# Binder design notes: the HEPN domain-containing protein from Pedobacter

The binder covers a mostly helical face of the target, with one loop at its edge. The face is mixed in character: a greasy patch sits beside a strongly acidic stretch, with basic residues further along. The target is a HEPN domain-containing protein from Pedobacter, and the binder is a 93-residue minibinder that meets it with two helices.

Target sequence: MQAHLNQALHNENFVAECCNNYPDNYFDWKVTATFYTALHLLRAFCEKREVDPGNTHYDIANSFDPRRCNNRPITQVPNFLWRSYSQIQKYSEQARYDVFLDHEVENEIQRENFKHCLILLKGLRDYFSQQGVPCVSEDAA

Starting binder sequence: MESSEEQKKKIKELAKLAQYLLRRAKFLLDDDDDDDDNEESIRNLVRIYLKFGRKYGFDDASVRSIIRKLKKASKDSKSADILEELLDEALSE

On the target, Phe100, Val105 and Ile109 form the greasy patch. Glu104, Glu108 and Glu112 line the acidic stretch, Asp98 and Asp102 add charge in the loop, and Arg83 and Lys90 are basic. In the starting binder, helix 1 places Glu13, Lys16, Leu17, Tyr20, Arg23, Arg24 and Phe27 against the loop and the patch. Helix 2 runs along the acidic stretch with Ser41, Asn44, Ile48, Lys51, Phe52 and Lys55.

Every structure here is computed, and so is every verdict on binding, which comes from how a structure prediction model rates the interface; nothing has been measured. Each round tests substitutions on the parent, the best design so far.

## Round 1: substitutions at Leu17, Arg23 and Asn38

Tryptophan in place of Leu17, histidine in place of Arg23 and threonine in place of Asn38 are together predicted to weaken binding greatly, so the parent stays. Trp17 still packs against the target's Phe100 and Ile109, and Thr38 hydrogen-bonds to His116. His23, however, loses Arg23's salt bridge with Asp98 and only grazes Gln87 and Lys90. That lost charge pairing may contribute, though the round cannot separate the three.

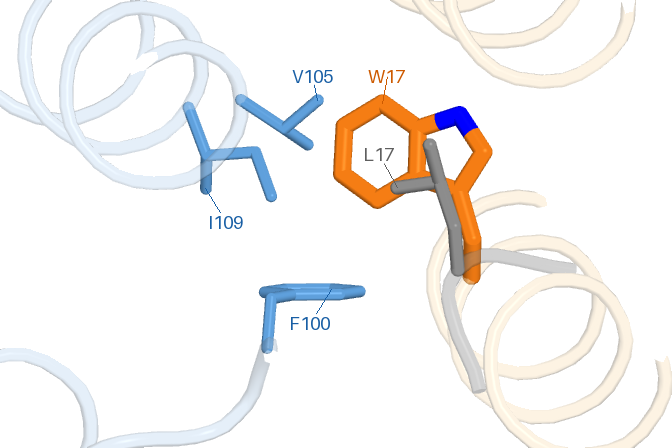
Tryptophan (orange) in place of Leu17 (gray) on the binder, near the target's Phe100, Val105 and Ile109 (blue). Throughout, dashed lines are the polar contacts of just the one model drawn; the text goes by what most predictions agree on, which may be fewer bonds.

## Round 2: substitutions at Tyr20 and Ser41

With arginine in place of Tyr20 and alanine in place of Ser41, predicted affinity is lower, and the parent is kept. Tyr20 hydrogen-bonds to the target's Gln94 and Asn113; Arg20 instead forms a salt bridge with Asp98 and packs on Gln94 and Phe100. On helix 2, Ala41 gives up the hydrogen bond to Glu112 and the packing on His116. Alanine has no polar group to replace that bond, which may be part of the cost.

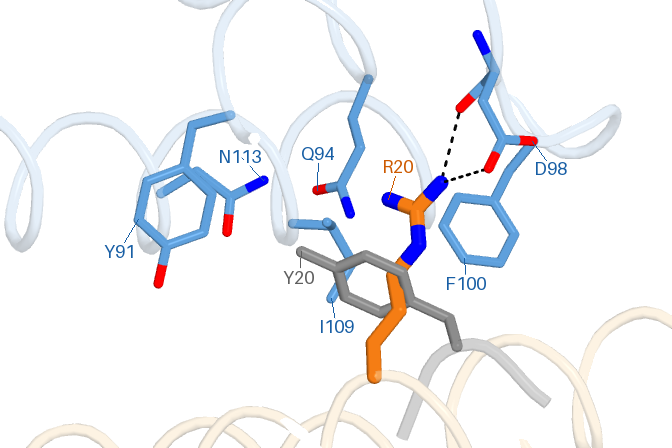
Arginine in place of Tyr20, with the target's Tyr91, Gln94, Asp98, Phe100, Ile109 and Asn113.

## Round 3: substitutions at Glu13, Arg23 and Phe52

Aspartate in place of Glu13, phenylalanine in place of Arg23 and histidine in place of Phe52 are predicted to be strongly deleterious as a set; the parent does not change. Asp13 keeps a hydrogen bond to the backbone of the target's Leu101 but loses the one to Asp102 and the packing on Phe100. Phe23 packs on Gln94 without the salt bridge to Asp98. His52 gains a hydrogen bond to Glu108 yet is more polar than Phe52, perhaps a poorer match for the greasy patch.

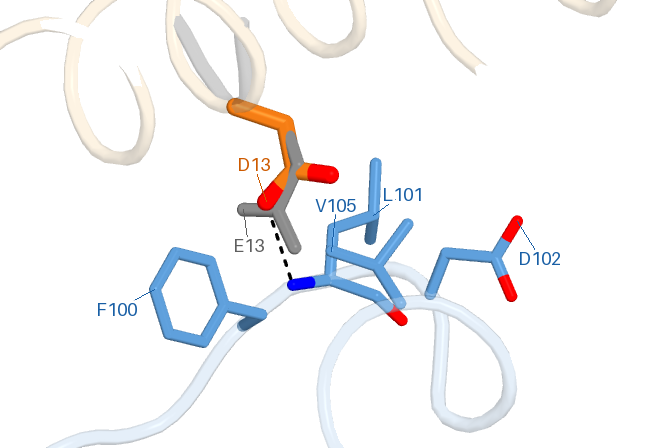
Aspartate in place of Glu13, beside the target's Phe100, Leu101, Asp102 and Val105.

## Round 4: substitutions at Phe27 and Ser41

Tyrosine in place of Phe27 and lysine in place of Ser41 are predicted to weaken binding by a wide margin, and neither is carried forward. Tyr27 packs on the target's Gln87 and Lys90 just as Phe27 does. Lys41 packs on Glu112 and His116 and hydrogen-bonds to Asn113 and the backbone of Glu112. Nearby, Asn38 loses its packing on His116 and Leu45 its packing on Glu112. The contacts at the changed residues do not explain so large a drop.

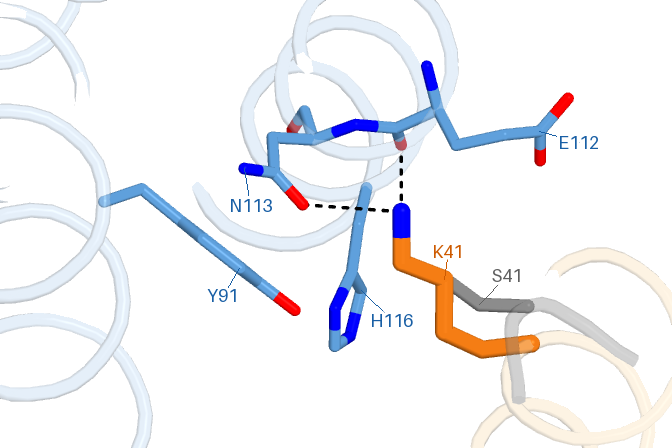
Lysine in place of Ser41, with the target's Tyr91, Glu112, Asn113 and His116.

## Round 5: substitutions at Tyr20 and Ile48

Serine in place of Tyr20 and asparagine in place of Ile48 come out far worse in predicted affinity, leaving the parent as it was. Ser20 has no steady contact with the target, where Tyr20 reaches Gln94, Ile109 and Asn113. Asn48 only brushes Glu108 and Glu112. Both replacements are small or polar, so they probably leave the interface underfilled. Lys16 also loses its hold on Phe100 and on the backbone of Val99.

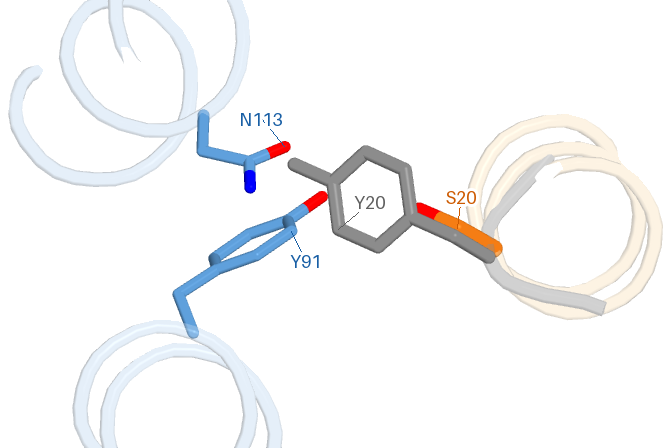
Serine in place of Tyr20, with the old binder laid onto the new pose, near the target's Tyr91 and Asn113.

## Round 6: substitutions at Glu13 and Phe52

Arginine in place of Glu13 and tyrosine in place of Phe52 are predicted to be deleterious together, so the parent holds. Tyr52 retains the packing on the target's Glu104, Val105 and Glu108 and adds hydrogen bonds to both glutamates. Arg13 merely skims Phe100, Leu101 and Asp102, losing Glu13's hydrogen bonds to the loop backbone. Those lost bonds may outweigh what Tyr52 gains.

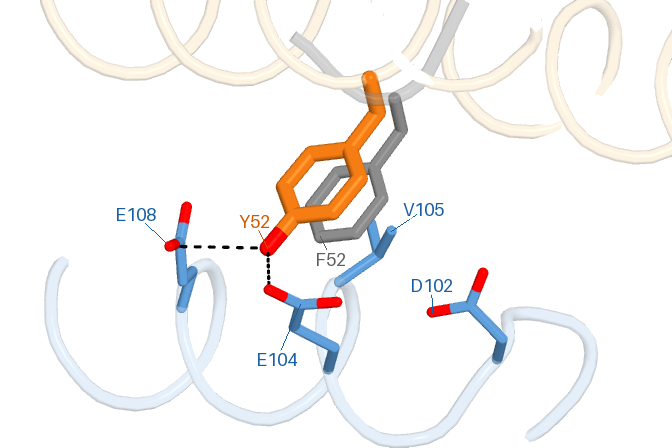
Tyrosine in place of Phe52, with the target's Asp102, Glu104, Val105 and Glu108.

## Round 7: substitutions at Leu17 and Asp37

Isoleucine in place of Leu17 and alanine in place of Asp37 are predicted to strengthen binding, and both enter the new parent. Ile17 packs on the target's Phe100 and Val105, where Leu17 packs on Phe100 and Ile109. Ala37, at the start of helix 2, still packs on Ile119. Removing a charge beside that greasy residue may help, but the two substitutions are not tested apart.

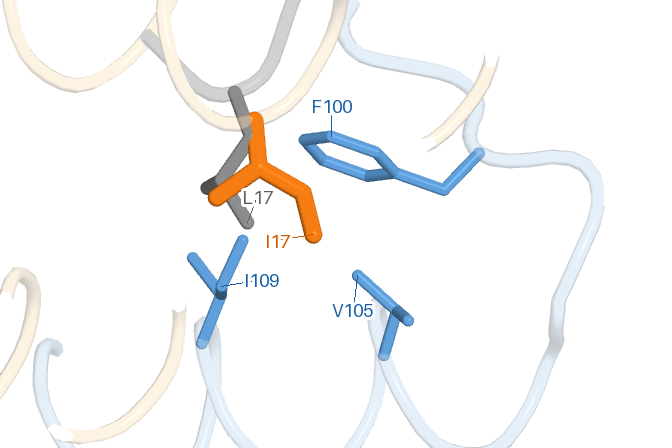
Isoleucine in place of Leu17, against the target's Phe100, Val105 and Ile109.

## Round 8: substitutions at Glu13, Tyr20 and Phe27

With aspartate in place of Glu13, arginine in place of Tyr20 and valine in place of Phe27, predicted affinity is higher, and all three join the parent. Asp13 keeps its hydrogen bonds to the backbone of the target's Leu101 and Asp102. Arg20 trades Tyr20's bonds to Gln94 and Asn113 for a salt bridge with Asp98, which Lys16 now shares while Arg23 lets go. Val27 has no steady contact. Opposite charges meeting at Asp98 may favor the set, though no single change can be credited.

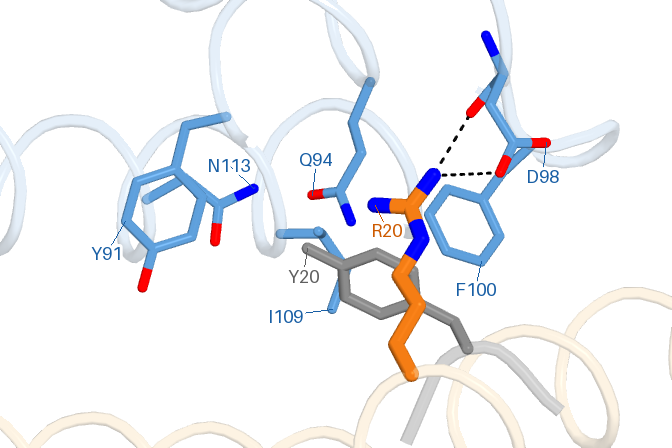
Arginine in place of Tyr20, with the target's Tyr91, Gln94, Asp98, Phe100, Ile109 and Asn113.

## Round 9: substitutions at Lys9 and Asn44

Glutamate in place of Lys9 and aspartate in place of Asn44 are predicted to weaken binding severely; the parent remains. Asn44 hydrogen-bonds to the target's Glu112, whereas Asp44 sets a second negative charge next to it, a likely source of repulsion. Glu9 hardly meets Leu101, on which Lys9 packs. Farther off, Lys16 loses its salt bridge with Asp98.

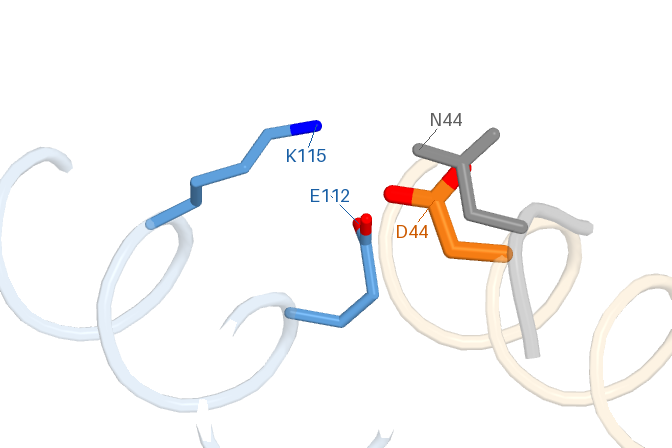
Aspartate in place of Asn44, near the target's Glu112 and Lys115.

## Round 10: substitutions at Leu45 and Phe52

Phenylalanine in place of Leu45 and methionine in place of Phe52 bring a large predicted loss of affinity, and the parent is retained. Phe45 packs on the target's Glu112 and also on Ile109. Met52 reaches Phe100 and Val105 but leaves Glu104 and Glu108, which Phe52 covers. At the other end, Lys9 and Asp13 lose their packing on Leu101. The larger Phe45 may disturb the fit, but the contacts do not settle it.

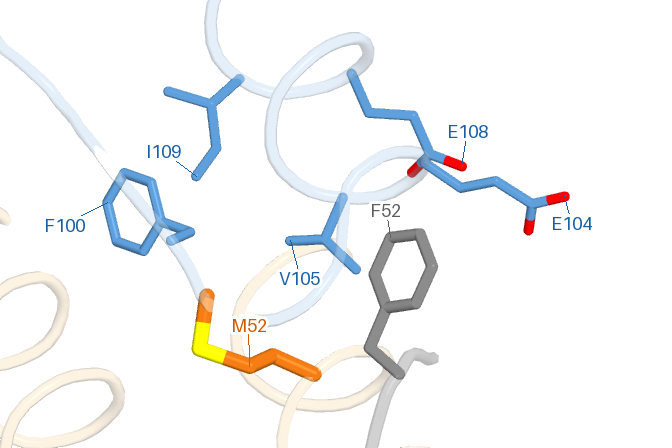
Methionine in place of Phe52, with the target's Phe100, Glu104, Val105, Glu108 and Ile109.

## Round 11: substitutions at Asn44, Ile48 and Lys55

Aspartate in place of Asn44, valine in place of Ile48 and arginine in place of Lys55 are predicted to be highly deleterious in combination. The parent carries on unchanged. Asp44 pairs with the target's Lys115 but again crowds Glu112 with like charge, a probable penalty. Val48, smaller than Ile48, keeps Glu112 and loses Ile109. Arg55 preserves the salt bridge with Glu104.

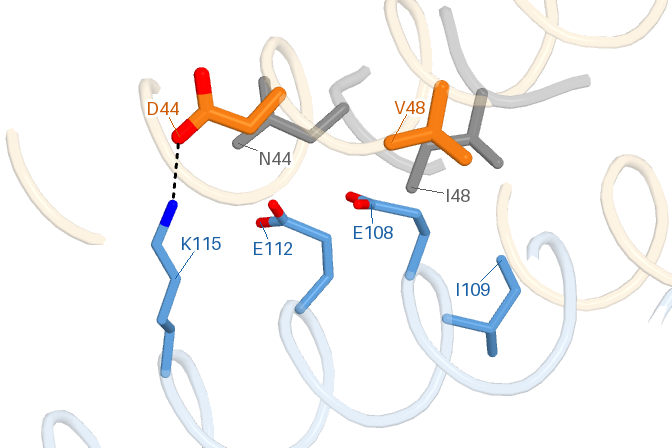
Valine in place of Ile48 and aspartate in place of Asn44, with the target's Glu108, Ile109, Glu112 and Lys115.

## Round 12: substitutions at Asp31 and Lys55

Tyrosine in place of Asp31 and alanine in place of Lys55 are predicted to weaken binding heavily, and the parent survives. Tyr31, in the loop between the helices, still packs on the target's Arg83 but cannot form Asp31's salt bridge with it. Ala55 touches nothing steadily, so the salt bridge with Glu104 disappears too. Losing charge pairs at both sites is a plausible cause.

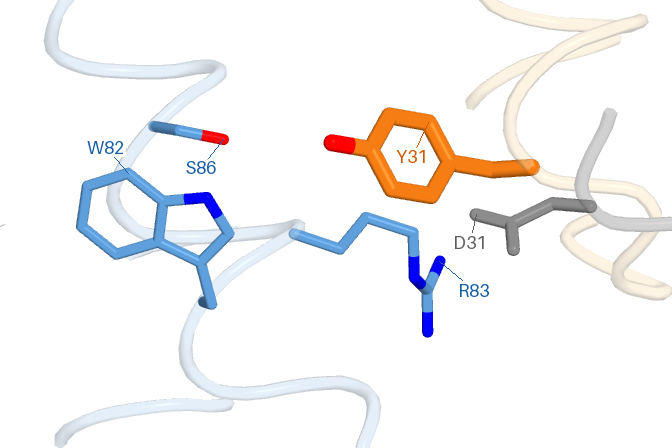
Tyrosine in place of Asp31, near the target's Trp82, Arg83 and Ser86.

## Round 13: substitutions at Ile17 and Arg24

Proline in place of Ile17 and threonine in place of Arg24 are predicted to be very damaging, so the parent stands. In the parent, Ile17 packs on the target's Phe100, Val105 and Ile109, and Arg24 hydrogen-bonds to Tyr91. The model finds no placement of the variant it can trust, so its contacts cannot be read. Proline generally disrupts a helix, which may account for much of this.

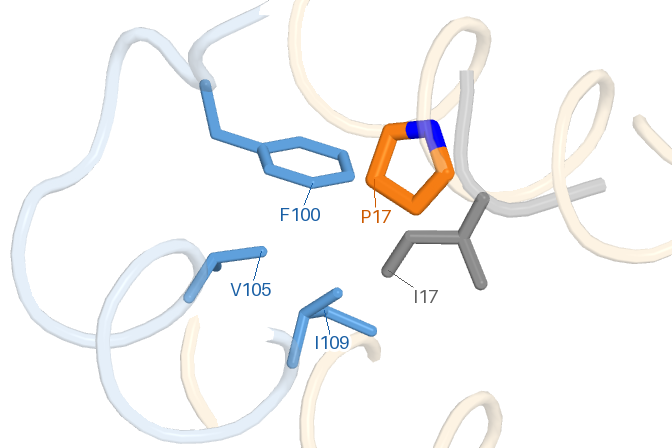
Proline in place of Ile17, with the variant laid onto the earlier design's pose, near the target's Phe100, Val105 and Ile109.

## Round 14: substitutions at Lys9 and Asp33

Glutamate in place of Lys9 and leucine in place of Asp33 leave predicted affinity much lower, and the parent is not replaced. Glu9 still packs on the target's Leu101. Leu33, in the connecting loop, lightly touches Phe80, Arg83, Ser84 and Leu120, where Asp33 has no steady contact. Lys16 loses its salt bridge with Asp98. Swapping a positive charge for a negative one near this acidic loop may hurt.

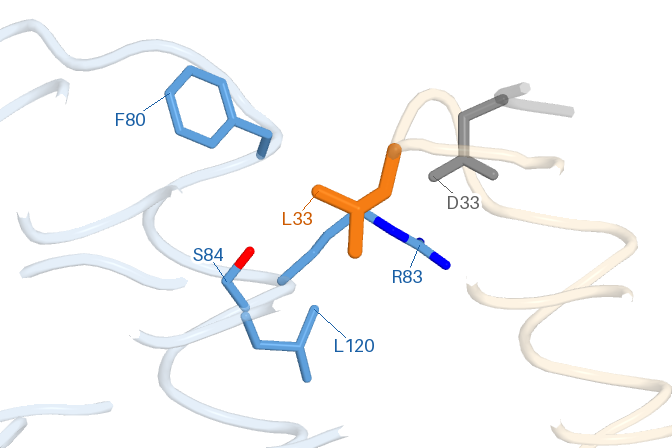
Leucine in place of Asp33, with the old binder laid onto the new pose, near the target's Phe80, Arg83, Ser84 and Leu120.

## Round 15: substitutions at Arg20, Ala37 and Ile48

Tyrosine in place of Arg20, isoleucine in place of Ala37 and leucine in place of Ile48 are predicted to weaken binding markedly; the parent goes on as before. Tyr20 recovers hydrogen bonds to the target's Gln94 and Asn113 but gives up the salt bridge with Asp98. Arg23 takes over that pairing, while Lys16 loses its own. Ile37 still packs on Ile119, and Leu48 moves from Ile109 and Glu112 to Glu108. Less positive charge around Asp98 may matter here.

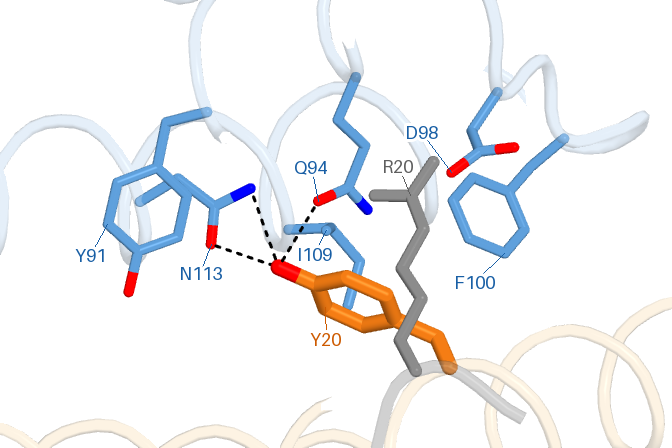
Tyrosine in place of Arg20, with the target's Tyr91, Gln94, Asp98, Phe100, Ile109 and Asn113.

## Round 16: substitutions at Arg20, Ser41 and Lys51

Methionine in place of Arg20, alanine in place of Ser41 and serine in place of Lys51 are predicted to be deleterious, and the parent keeps its place. Met20 packs on the target's Phe100 and Ile109 but cannot pair with Asp98. Ala41 packs on His116 without Ser41's hydrogen bond. Ser51 makes no steady contact, ending the salt bridge with Glu108. The loss of two positive charges facing acidic residues is a reasonable explanation.

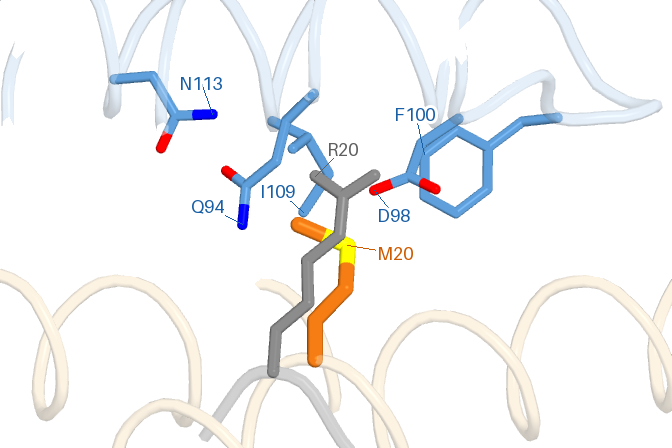
Methionine in place of Arg20, with the target's Gln94, Asp98, Phe100, Ile109 and Asn113.

## Round 17: substitutions at Lys16 and Ala37

Leucine in place of Lys16 and methionine in place of Ala37 are predicted to cost a great deal of affinity, so the parent persists. Lys16 pairs with the target's Asp98, hydrogen-bonds to the backbone of Val99 and packs on Phe100; Leu16 keeps only Phe100. Met37 still packs on Ile119. An uncharged side chain cannot answer Asp98, the likeliest weakness visible here.

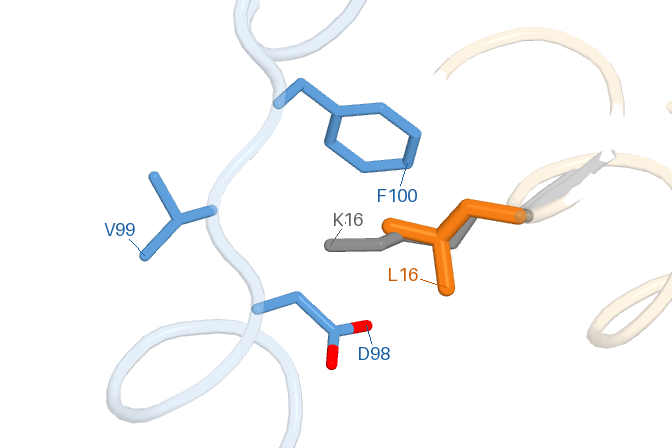
Leucine in place of Lys16, with the target's Asp98, Val99 and Phe100.

## Round 18: substitutions at Arg20, Ala37 and Lys55

Tyrosine in place of Arg20, phenylalanine in place of Ala37 and tyrosine in place of Lys55 are predicted to be strongly unfavorable for binding, and the parent is untouched. Tyr20 again exchanges the target's Asp98 for Gln94 and Asn113, with Arg23 picking up the salt bridge. Phe37 packs on Ile119 as Ala37 does. Tyr55 has no steady contact and loses the pairing with Glu104, a loss that may weigh on the result.

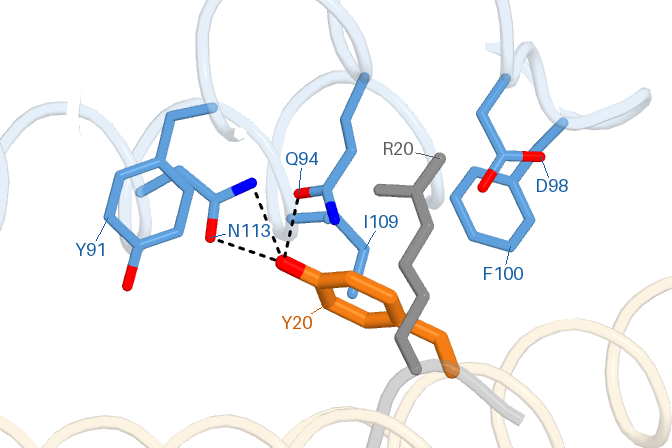
Tyrosine in place of Arg20, now alongside other substitutions, with the target's Tyr91, Gln94, Asp98, Phe100, Ile109 and Asn113.

## Round 19: substitutions at Asp30 and Asp31

With glutamate in place of Asp30 and alanine in place of Asp31, binding is predicted to be stronger, and both become part of the parent. Asp30 barely reaches the target's Arg67; Glu30, one carbon longer, forms a salt bridge with it. Ala31 still packs on Arg83 but drops its salt bridge. Arg24 also regains packing on Tyr91 and a hydrogen bond to Asn113. The added reach of Glu30 may help, though the pair is untested separately.

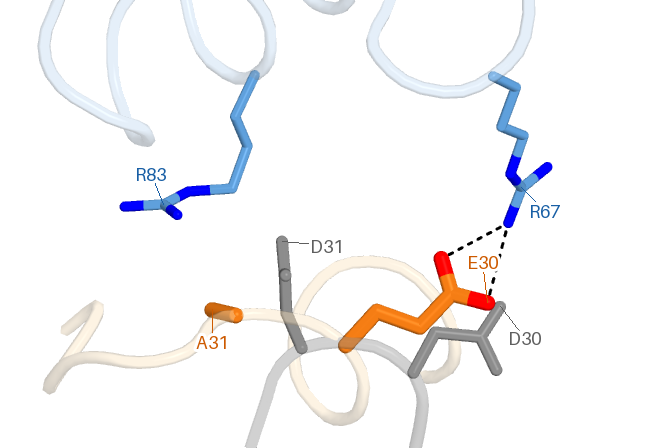
Alanine in place of Asp31 and glutamate in place of Asp30, with the target's Arg67 and Arg83.

## The best design

The overall best is the round 19 design, predicted to bind far more strongly than the starting binder. It carries Asp13, Ile17, Arg20, Val27, Glu30, Ala31 and Ala37.

Final binder sequence: MESSEEQKKKIKDLAKIAQRLLRRAKVLLEADDDDDANEESIRNLVRIYLKFGRKYGFDDASVRSIIRKLKKASKDSKSADILEELLDEALSE

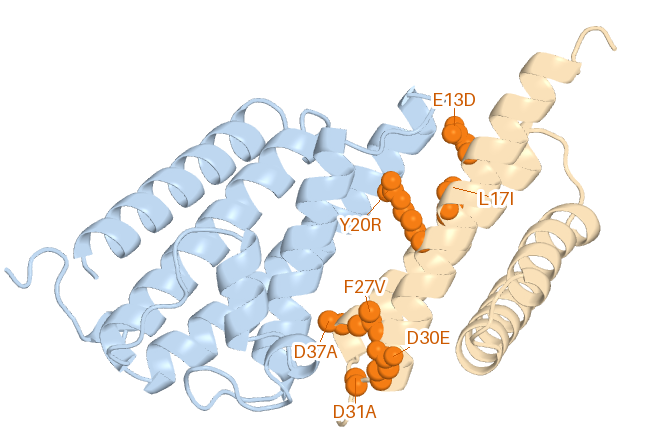
The whole final complex, target in pale blue and binder in pale orange, with side chains that differ from the start as orange spheres.

## What this target wants from a binder

The predictions favor a binder whose charges mirror the target's. Around the target's Asp98, they favor lysine at position 16 and arginine at 20, although Arg20 appears in both a losing and a winning combination. Along the acidic helix, Lys51 and Lys55 pair with Glu108 and Glu104. Every set that changes either one loses, including one where Arg55 keeps the salt bridge, so charge alone may not be enough.

Against Phe100, Val105 and Ile109, the favored side chains are isoleucine at 17 and 48 and phenylalanine at 52. Neither smaller, more polar nor differently shaped replacements at 48 and 52 come out ahead, always in company with other changes. At 13, a short acid that bonds to the loop backbone does well in one set and poorly in another, while arginine fares worse.

Near Glu112, polar uncharged Ser41 and Asn44 are favored, and aspartate at 44 is best avoided. Beside Ile119, small Ala37 is favored; bulkier residues there appear only in losing sets. Toward Arg67, a glutamate at 30 looks useful. Proline within helix 1 is a poor bet. Since nearly all these lessons come from combined substitutions, they are best treated as computed leads to test one at a time.